# Mutating a nanobody against a Ppx/GppA phosphatase domain-containing protein

The target was a Ppx/GppA phosphatase domain-containing protein from Burkholderiales.

Target sequence: MSGERVFLRLGATATWLERDGDEDQGRSLALDVGSASTAQRFFRGDLPTPLELERAIDHVEDELMRAVAWTAGRSTLVADHPLVRALAQAEGPAGAVLTREVVEGLFQRLASGALGDPSALRGLPAGKEAAATLLILRELMHHLGFSQVVVAPPSPGAALP

Starting nanobody, numbered sequentially along the chain: QVQLVESGGGLVQAGGSLTLSCVASGRGASKFALGWFRQAPGKEREFVAAISGKGGETNYADSVKGRFTISRDDAKNTVYLQMNSLKPEETAVYYCAASLTGRRYTAEHRYLYWGQGTQVTVSS

Computed backbone of the complex, before any changes:
Amino acid sequence: MSGERVFLRLGATATWLERDGDEDQGRSLALDVGSASTAQRFFRGDLPTPLELERAIDHVEDELMRAVAWTAGRSTLVADHPLVRALAQAEGPAGAVLTREVVEGLFQRLASGALGDPSALRGLPAGKEAAATLLILRELMHHLGFSQVVVAPPSPGAALP
Amino acid sequence: QVQLVESGGGLVQAGGSLTLSCVASGRGASKFALGWFRQAPGKEREFVAAISGKGGETNYADSVKGRFTISRDDAKNTVYLQMNSLKPEETAVYYCAASLTGRRYTAEHRYLYWGQGTQVTVSS
Repeated sequence: MSGERVFLRLGATATWLERDGDEDQGRSLALDVGSASTAQRFFRGDLPTPLELERAIDHVEDELMRAVAWTAGRSTLVADHPLVRALAQAEGPAGAVLTREVVEGLFQRLASGALGDPSALRGLPAGKEAAATLLILRELMHHLGFSQVVVAPPSPGAALP
Repeated sequence: QVQLVESGGGLVQAGGSLTLSCVASGRGASKFALGWFRQAPGKEREFVAAISGKGGETNYADSVKGRFTISRDDAKNTVYLQMNSLKPEETAVYYCAASLTGRRYTAEHRYLYWGQGTQVTVSS
């Protein structure tokens, strides 16, 4: 039952994946995609256009291919990230898990906002870095085979503005 | 809000024909590339056909070329899939899907909006 988990650190310029276990030299993998760097590269304003979203998907996809073998056989992503926590809490009383289906639905709402439907964005975190974070999470789950993201409990010593 | 609604599924004998329809609604629907995917029991969802948002360019899975035709009526925001010479292995739920930029894709994750599907059953 205890599936091997992958721990996710979504940073401004890079994403780190960590796996538990006793593997020398293979516990961590860094990917050259981050929330701020992806937003800065692809999104001109706080709300990306559909073309900007697709260009960002192409880029993130290319970077993630390096991690496919490293994550093989693992289906649960664990994240300690304020945006991921906020999204999970907004989805209801469970508040601690985002399924791939829920993340896909959240990304669809972002896309609807990008088409000019502001009501779809109600309750979503605002800004181009939030959009990039959601995009990266969606691509991670799709390409690396994660069915859910479990929200890690807040760390008392980690203050992340 | 973007919605895709399929219709036209049903029971048909092998060798027969069937036309599926999908009506797209919502902001930007006239610009979508629209595609059809299908999922047979116990199998992964697979690409069938797609048509671009502008120019009407089409793309087909090899297994259906020459038998299936995708077309669109831009005035109604409707895509059609004419399926001829149907085979029992084409029994599946058929899904309509939309890509936002008018580009066709064979990869399902590039399609962001999906209908609920329509059942096609081909009896021998």

All structures and binding changes described here were predicted by computation, and none was measured.

## Step 1: Lys31→Ser

Lys31→Ser improved predicted target engagement relative to the starting design. Neither side chain at this CDR1 position made steady contact with the target. Elsewhere, the binder's Tyr113 came to rest against the target's Gln108, so any benefit was probably indirect. Ser31 was carried forward.

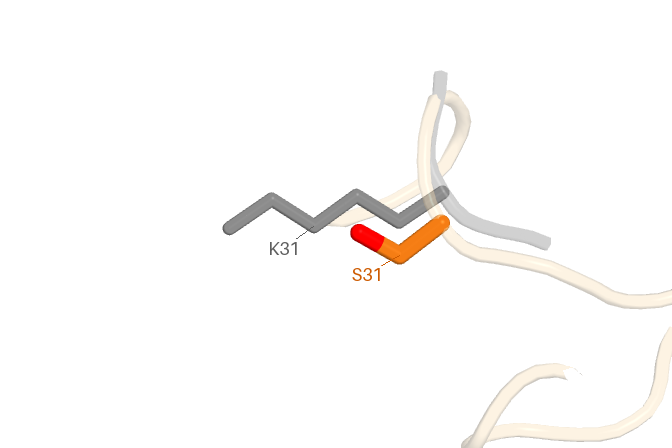
Lys31→Ser, with the old side chain in gray and the new in orange; target residues, blue in these close-ups, are too distant to appear here. Here and below, any dashes link polar atoms that lie close in one sampled model; the description keeps to bonds found in a majority of the models.

## Step 2: Leu112→Tyr

In the Leu112→Tyr variant, the predicted hold on the target was weaker than in the best design so far. This CDR3 leucine had lain against the target's Phe107, while its backbone hydrogen-bonded to the target's Gln108. Tyrosine still touched Phe107 and reached the target's Glu54 and Arg138, but the backbone bond disappeared. The longer ring may have displaced the main chain, at a cost its new contacts could not repay. Leu112 stayed.

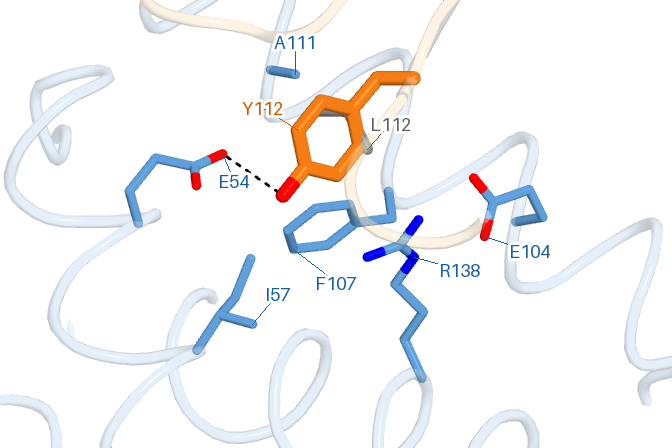
Leu112→Tyr among target residues including Glu54, Phe107 and Arg138.

## Step 3: Gly53→Ser, Glu57→Ser and Arg103→Tyr

Together, Gly53→Ser, Glu57→Ser and Arg103→Tyr greatly weakened predicted binding, and the binder could not be placed reliably on the target. Its CDR2 residues Gly53 and Glu57 had made no steady target contact, whereas Arg103 in CDR3 had formed a salt bridge with the target's Asp58. Tyrosine cannot supply that charge, but the combined change could not show which mutation was responsible. The set was discarded.

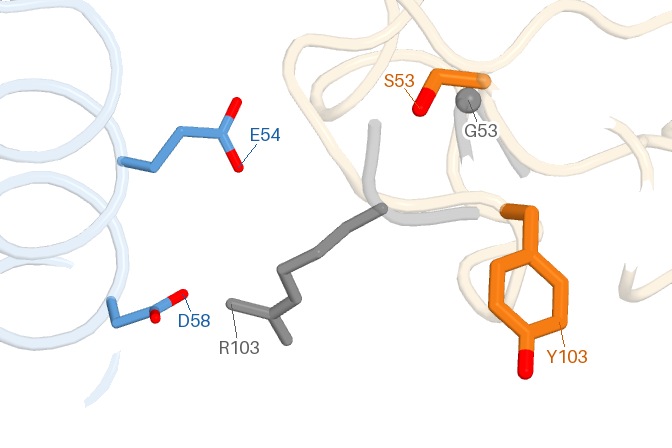
Arg103→Tyr and Gly53→Ser, laid onto the earlier design's pose, with the target's Glu54 and Asp58.

## Step 4: Tyr105→Leu

With Tyr105→Leu, predicted engagement was comparable to that of the best design so far. The CDR3 tyrosine had hydrogen-bonded to the target's Glu54, while leucine made no steady contact. The binder shifted, and its Ser99 and the backbone of its Leu100 bonded to Glu54 instead. Leu100 also gained the target's Leu51 but left Ala111 and Leu115, and the binder's Phe32 lost Leu115 too. These exchanges apparently balanced, and Tyr105 was kept.

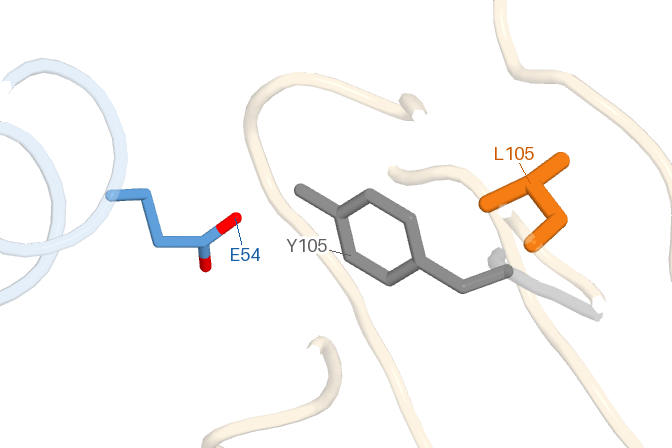
Tyr105→Leu with the target's Glu54.

## Step 5: Thr101→Tyr

The Thr101→Tyr variant had a far weaker predicted hold, with no dependable binding arrangement. This CDR3 threonine had fitted against the target's helical Pro50 and Glu54. A broad, rigid ring may have been hard to accommodate so close to the helix, although the uncertain structure could not confirm a clash. Thr101 remained.

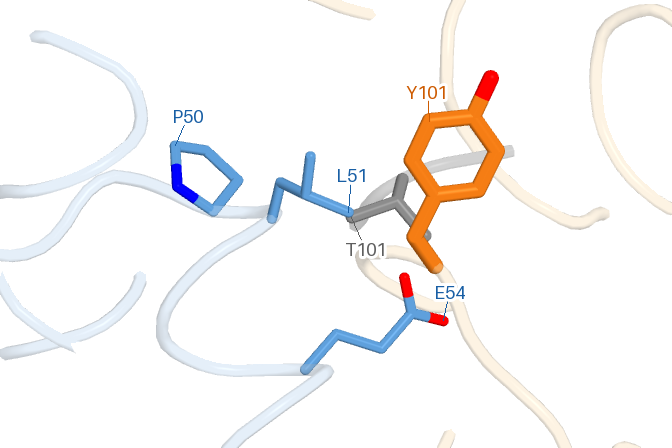
Thr101→Tyr with the target's Pro50, Leu51 and Glu54.

## Step 6: Phe32→Met

Phe32→Met improved predicted binding. Both residues at this CDR1 position touched the target's Leu115, and flexible methionine may have adapted better to that branched hydrophobic side chain. Elsewhere, the backbone of the binder's Gln1 gained a hydrogen bond to the target's Asp117, while the binder's Arg110 lost a salt bridge to the target's Glu54. Met32 joined Ser31 in the best design so far.

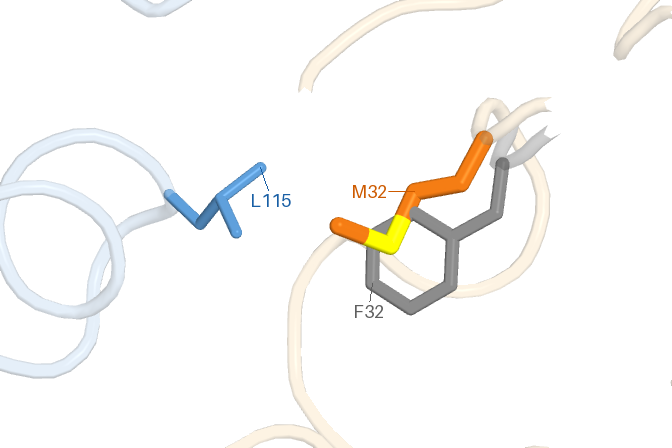
Phe32→Met beside the target's Leu115.

## Step 7: Arg110→Leu, Leu112→Phe and Tyr113→Ile

Predicted engagement fell steeply with Arg110→Leu, Leu112→Phe and Tyr113→Ile, and no trustworthy complex emerged. In CDR3, Arg110 had lain against the target's Ile57 and formed salt bridges with its Asp58 and Glu61. The binder's Tyr113 had hydrogen-bonded to the target's Gln108 and Ser112. Hydrocarbon side chains could replace neither set of polar bonds, and phenylalanine again put a ring at binder position 112. Any of these changes could have contributed, and none was retained.

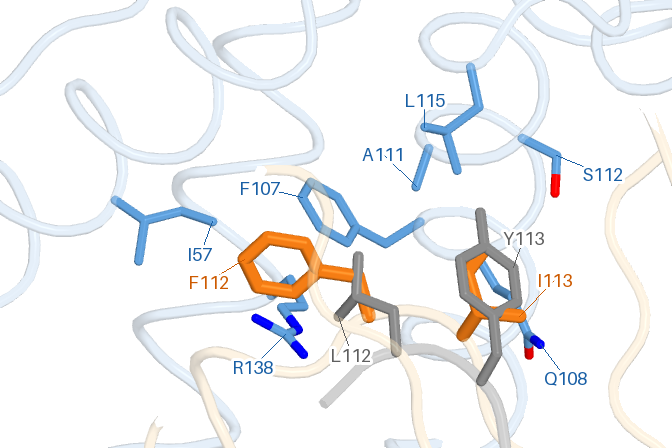
Leu112→Phe and Tyr113→Ile among target residues including Phe107, Gln108, Ser112 and Leu115.

## Step 8: Arg27→Tyr, Tyr105→Gln and Arg110→Gln

In the variant combining Arg27→Tyr, Tyr105→Gln and Arg110→Gln, the predicted hold was weaker. In CDR1, Tyr27 preserved arginine's contacts with the target's Leu115 and Gly116 and added Asp117. The binder's Gln105 lost the hydrogen bond to the target's Glu54. Its Gln110 offered neutral hydrogen bonds to the target's Asp58 and Glu54 backbone in place of the salt bridges, and its His109 lost a backbone bond to the target's Arg138. Removing a positive charge from an acidic patch was a plausible cost, though not an isolated one. The set was dropped.

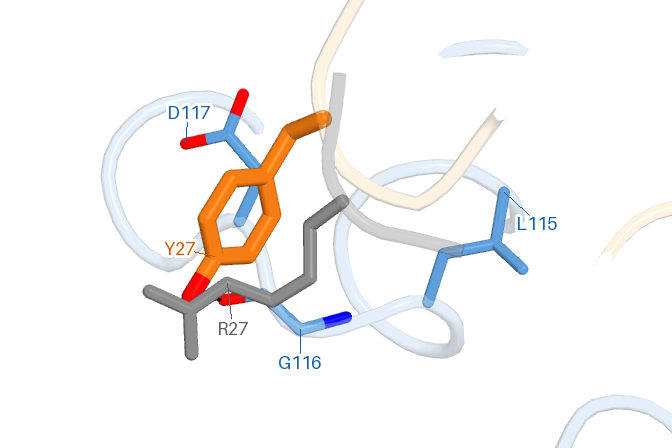
Arg27→Tyr with the target's Leu115, Gly116 and Asp117.

## Step 9: Arg27→Lys, Leu100→Ile and His109→Lys

Arg27→Lys, Leu100→Ile and His109→Lys together weakened predicted binding by a large margin. The binder's Lys27 lost the hydrogen bond to the target's Gly116 backbone, while Ile100 kept leucine's hydrophobic partners. The greatest change in contacts came at CDR3 position 109. Histidine had hydrogen-bonded to the target's Glu61, Arg138, His142 and His143, whereas lysine only grazed His143. The binder's Arg103 also lost its salt bridge. Collapse of the histidine network was the likeliest cause, though it was not tested alone. None of these mutations was kept.

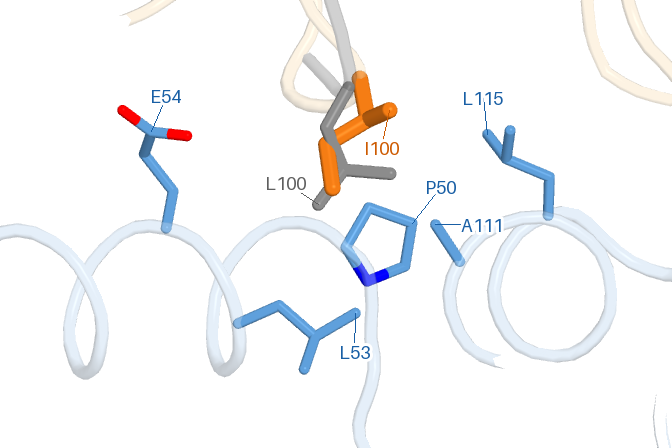
Leu100→Ile among the target's Pro50, Leu53, Glu54, Ala111 and Leu115.

## Step 10: Arg27→Leu

Arg27→Leu left predicted engagement about level with the best design so far. Leucine gave up contact with the target's Leu115 and the hydrogen bond to its Gly116 backbone, but lay against the loop residues Gly116 and Asp117. Neither the charge nor that bond seemed essential here. With no clear gain, Arg27 stayed.

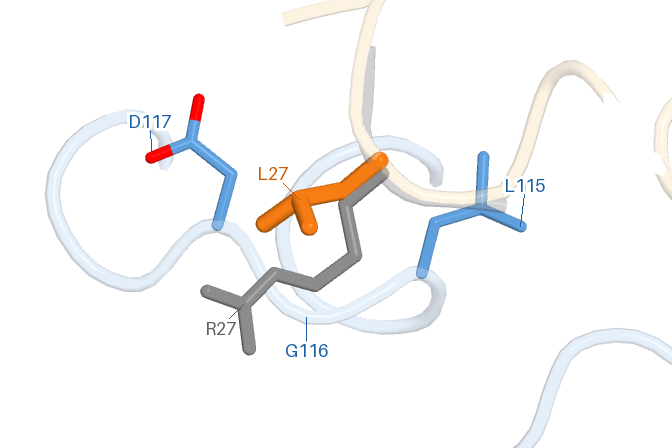
Arg27→Leu beside the target's Leu115, Gly116 and Asp117.

## Step 11: Tyr113→His

In the Tyr113→His variant, the predicted hold was weaker. Histidine still touched the target's Leu115 but lost tyrosine's hydrogen bonds to the target's Ser112 and to the backbone at Gln108 and Ser112. The binder's Arg27 and Leu100 also lost contacts nearby. The shorter ring probably could not reach the groups that tyrosine's hydroxyl had engaged. Tyr113 was retained.

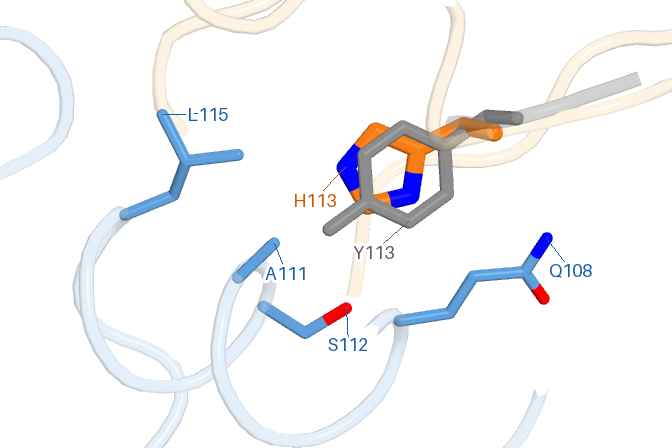
Tyr113→His with the target's Gln108, Ala111, Ser112 and Leu115.

## Step 12: Glu57→Ser

Glu57→Ser had essentially no effect on predicted binding. Neither residue at this CDR2 position made steady target contact, which suggested that this mutation alone had not caused the loss in step 3. The binder kept Glu57.

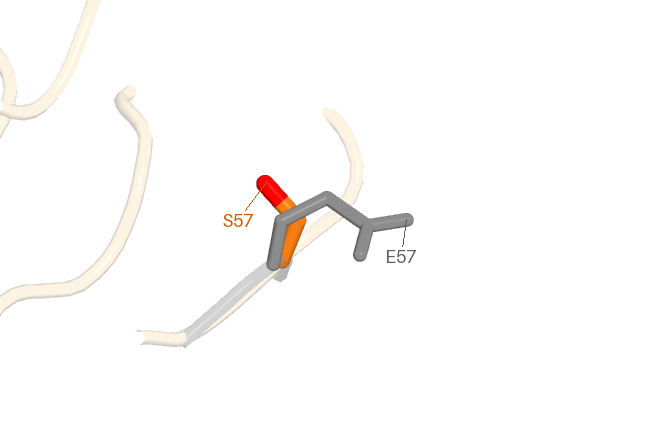
Glu57→Ser, with no target residue near enough to be drawn.

## Step 13: Gly53→Ser, Arg103→Tyr and Tyr105→Phe

Predicted engagement improved with Gly53→Ser, Arg103→Tyr and Tyr105→Phe. The binder's Ser53 and Tyr103 made no steady target contact, so the salt bridge from position 103 to the target's Asp58 was gone. Phe105 lay against the target's Glu54 instead of hydrogen-bonding to it, and the backbone of the binder's Thr101 and Gly102 now bonded to that glutamate. This suggested that CDR3 had settled more favorably around it.

No single mutation could take the credit. Gly53→Ser and Arg103→Tyr had also been part of the large loss in step 3, so their effect appeared to depend on the surrounding sequence. All three were carried forward.

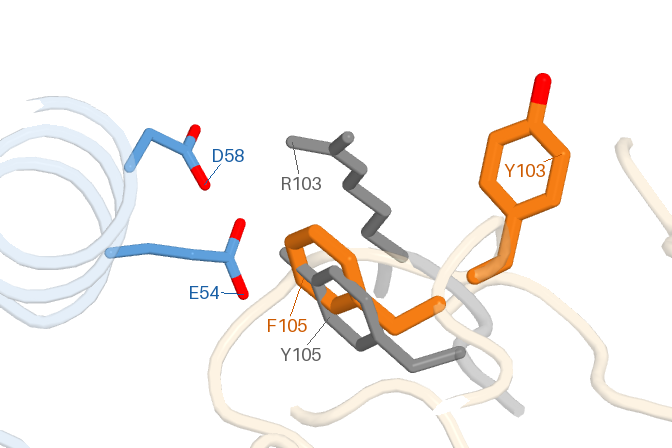
Tyr105→Phe and Arg103→Tyr with the target's Glu54 and Asp58.

## Step 14: Leu100→Phe, Phe105→Ala and Tyr113→Lys

With Leu100→Phe, Phe105→Ala and Tyr113→Lys, the predicted hold was far weaker and the binder's placement became uncertain. Its Leu100 had nestled against the target's Pro50, Leu53 and Glu54, where phenylalanine may have been too bulky. Alanine removed the ring beside Glu54, and lysine removed the hydroxyl-bearing ring beside the target's Gln108, Ser112 and Leu115. These effects could not be separated, and the set was discarded.

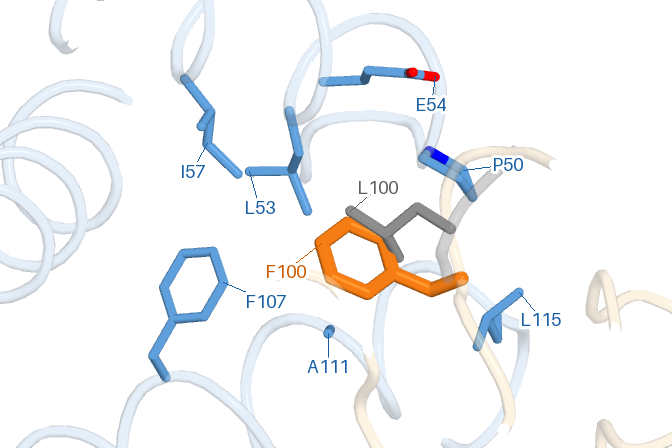
Leu100→Phe among target residues including Pro50, Leu53, Glu54 and Phe107.

## Step 15: Thr101→Arg

Thr101→Arg left predicted binding about the same. Arginine preserved the contacts with the target's Pro50 and Leu51 and the backbone bond to its Glu54. Threonine's side-chain bond to Glu54 was lost, but the backbone of the binder's Leu100 supplied another. Set beside Thr101→Tyr, this suggested that the position tolerated a long, flexible chain better than a rigid ring. Thr101 was kept.

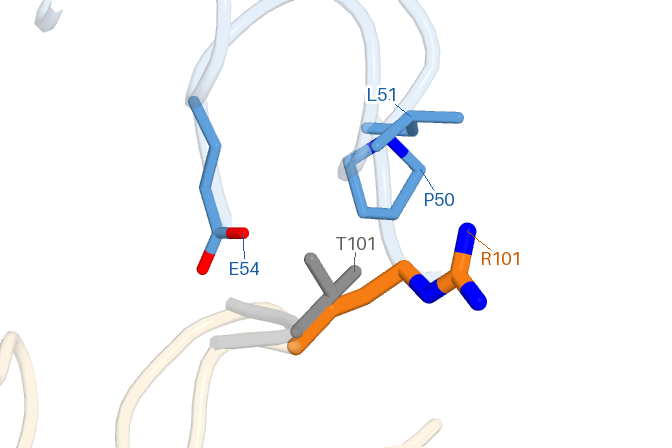
Thr101→Arg with the target's Pro50, Leu51 and Glu54.

## The resulting design and the target's preferences

The best design overall came from step 13 and carried Lys31→Ser, Phe32→Met, Gly53→Ser, Arg103→Tyr and Tyr105→Phe. Its interface was modelled with confidence, and its predicted binding was far better than that of the starting nanobody.

Final sequence: QVQLVESGGGLVQAGGSLTLSCVASGRGASSMALGWFRQAPGKEREFVAAISSKGGETNYADSVKGRFTISRDDAKNTVYLQMNSLKPEETAVYYCAASLTGYRFTAEHRYLYWGQGTQVTVSS

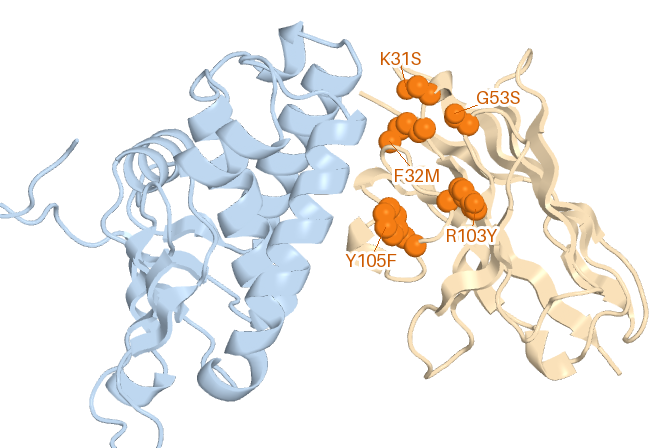
The final complex, with the target in pale blue, the binder in pale orange and side chains differing from the start as orange spheres.

The predictions favored a binder that gripped the target's mostly helical site through CDR3. Its Tyr113 had the strongest case, with a ring against the target's Leu115 and enough reach to hydrogen-bond at Gln108 and Ser112. Binder position 112 was best served by leucine against the target's Phe107. The binder's Arg110 supplied positive charge to the target's Asp58 and Glu61, and its His109 made a polar network with the target's Glu61, Arg138, Glu139 and His142, although these positions were only mutated in combinations.

Around the target's Pro50 and Glu54, the favored arrangement was the binder's aliphatic Leu100, backbone hydrogen bonds from Thr101 and Gly102, and Phe105 alongside. In CDR1, methionine at position 32 was preferred against the target's Leu115, and serine at position 31 helped without steady contact. Binder positions 27 and 57 tolerated change.

The predictions argued against tyrosine at binder positions 101 and 112, against shortening Tyr113 to histidine and, less directly, against giving up the polar bonds of His109 and Arg110.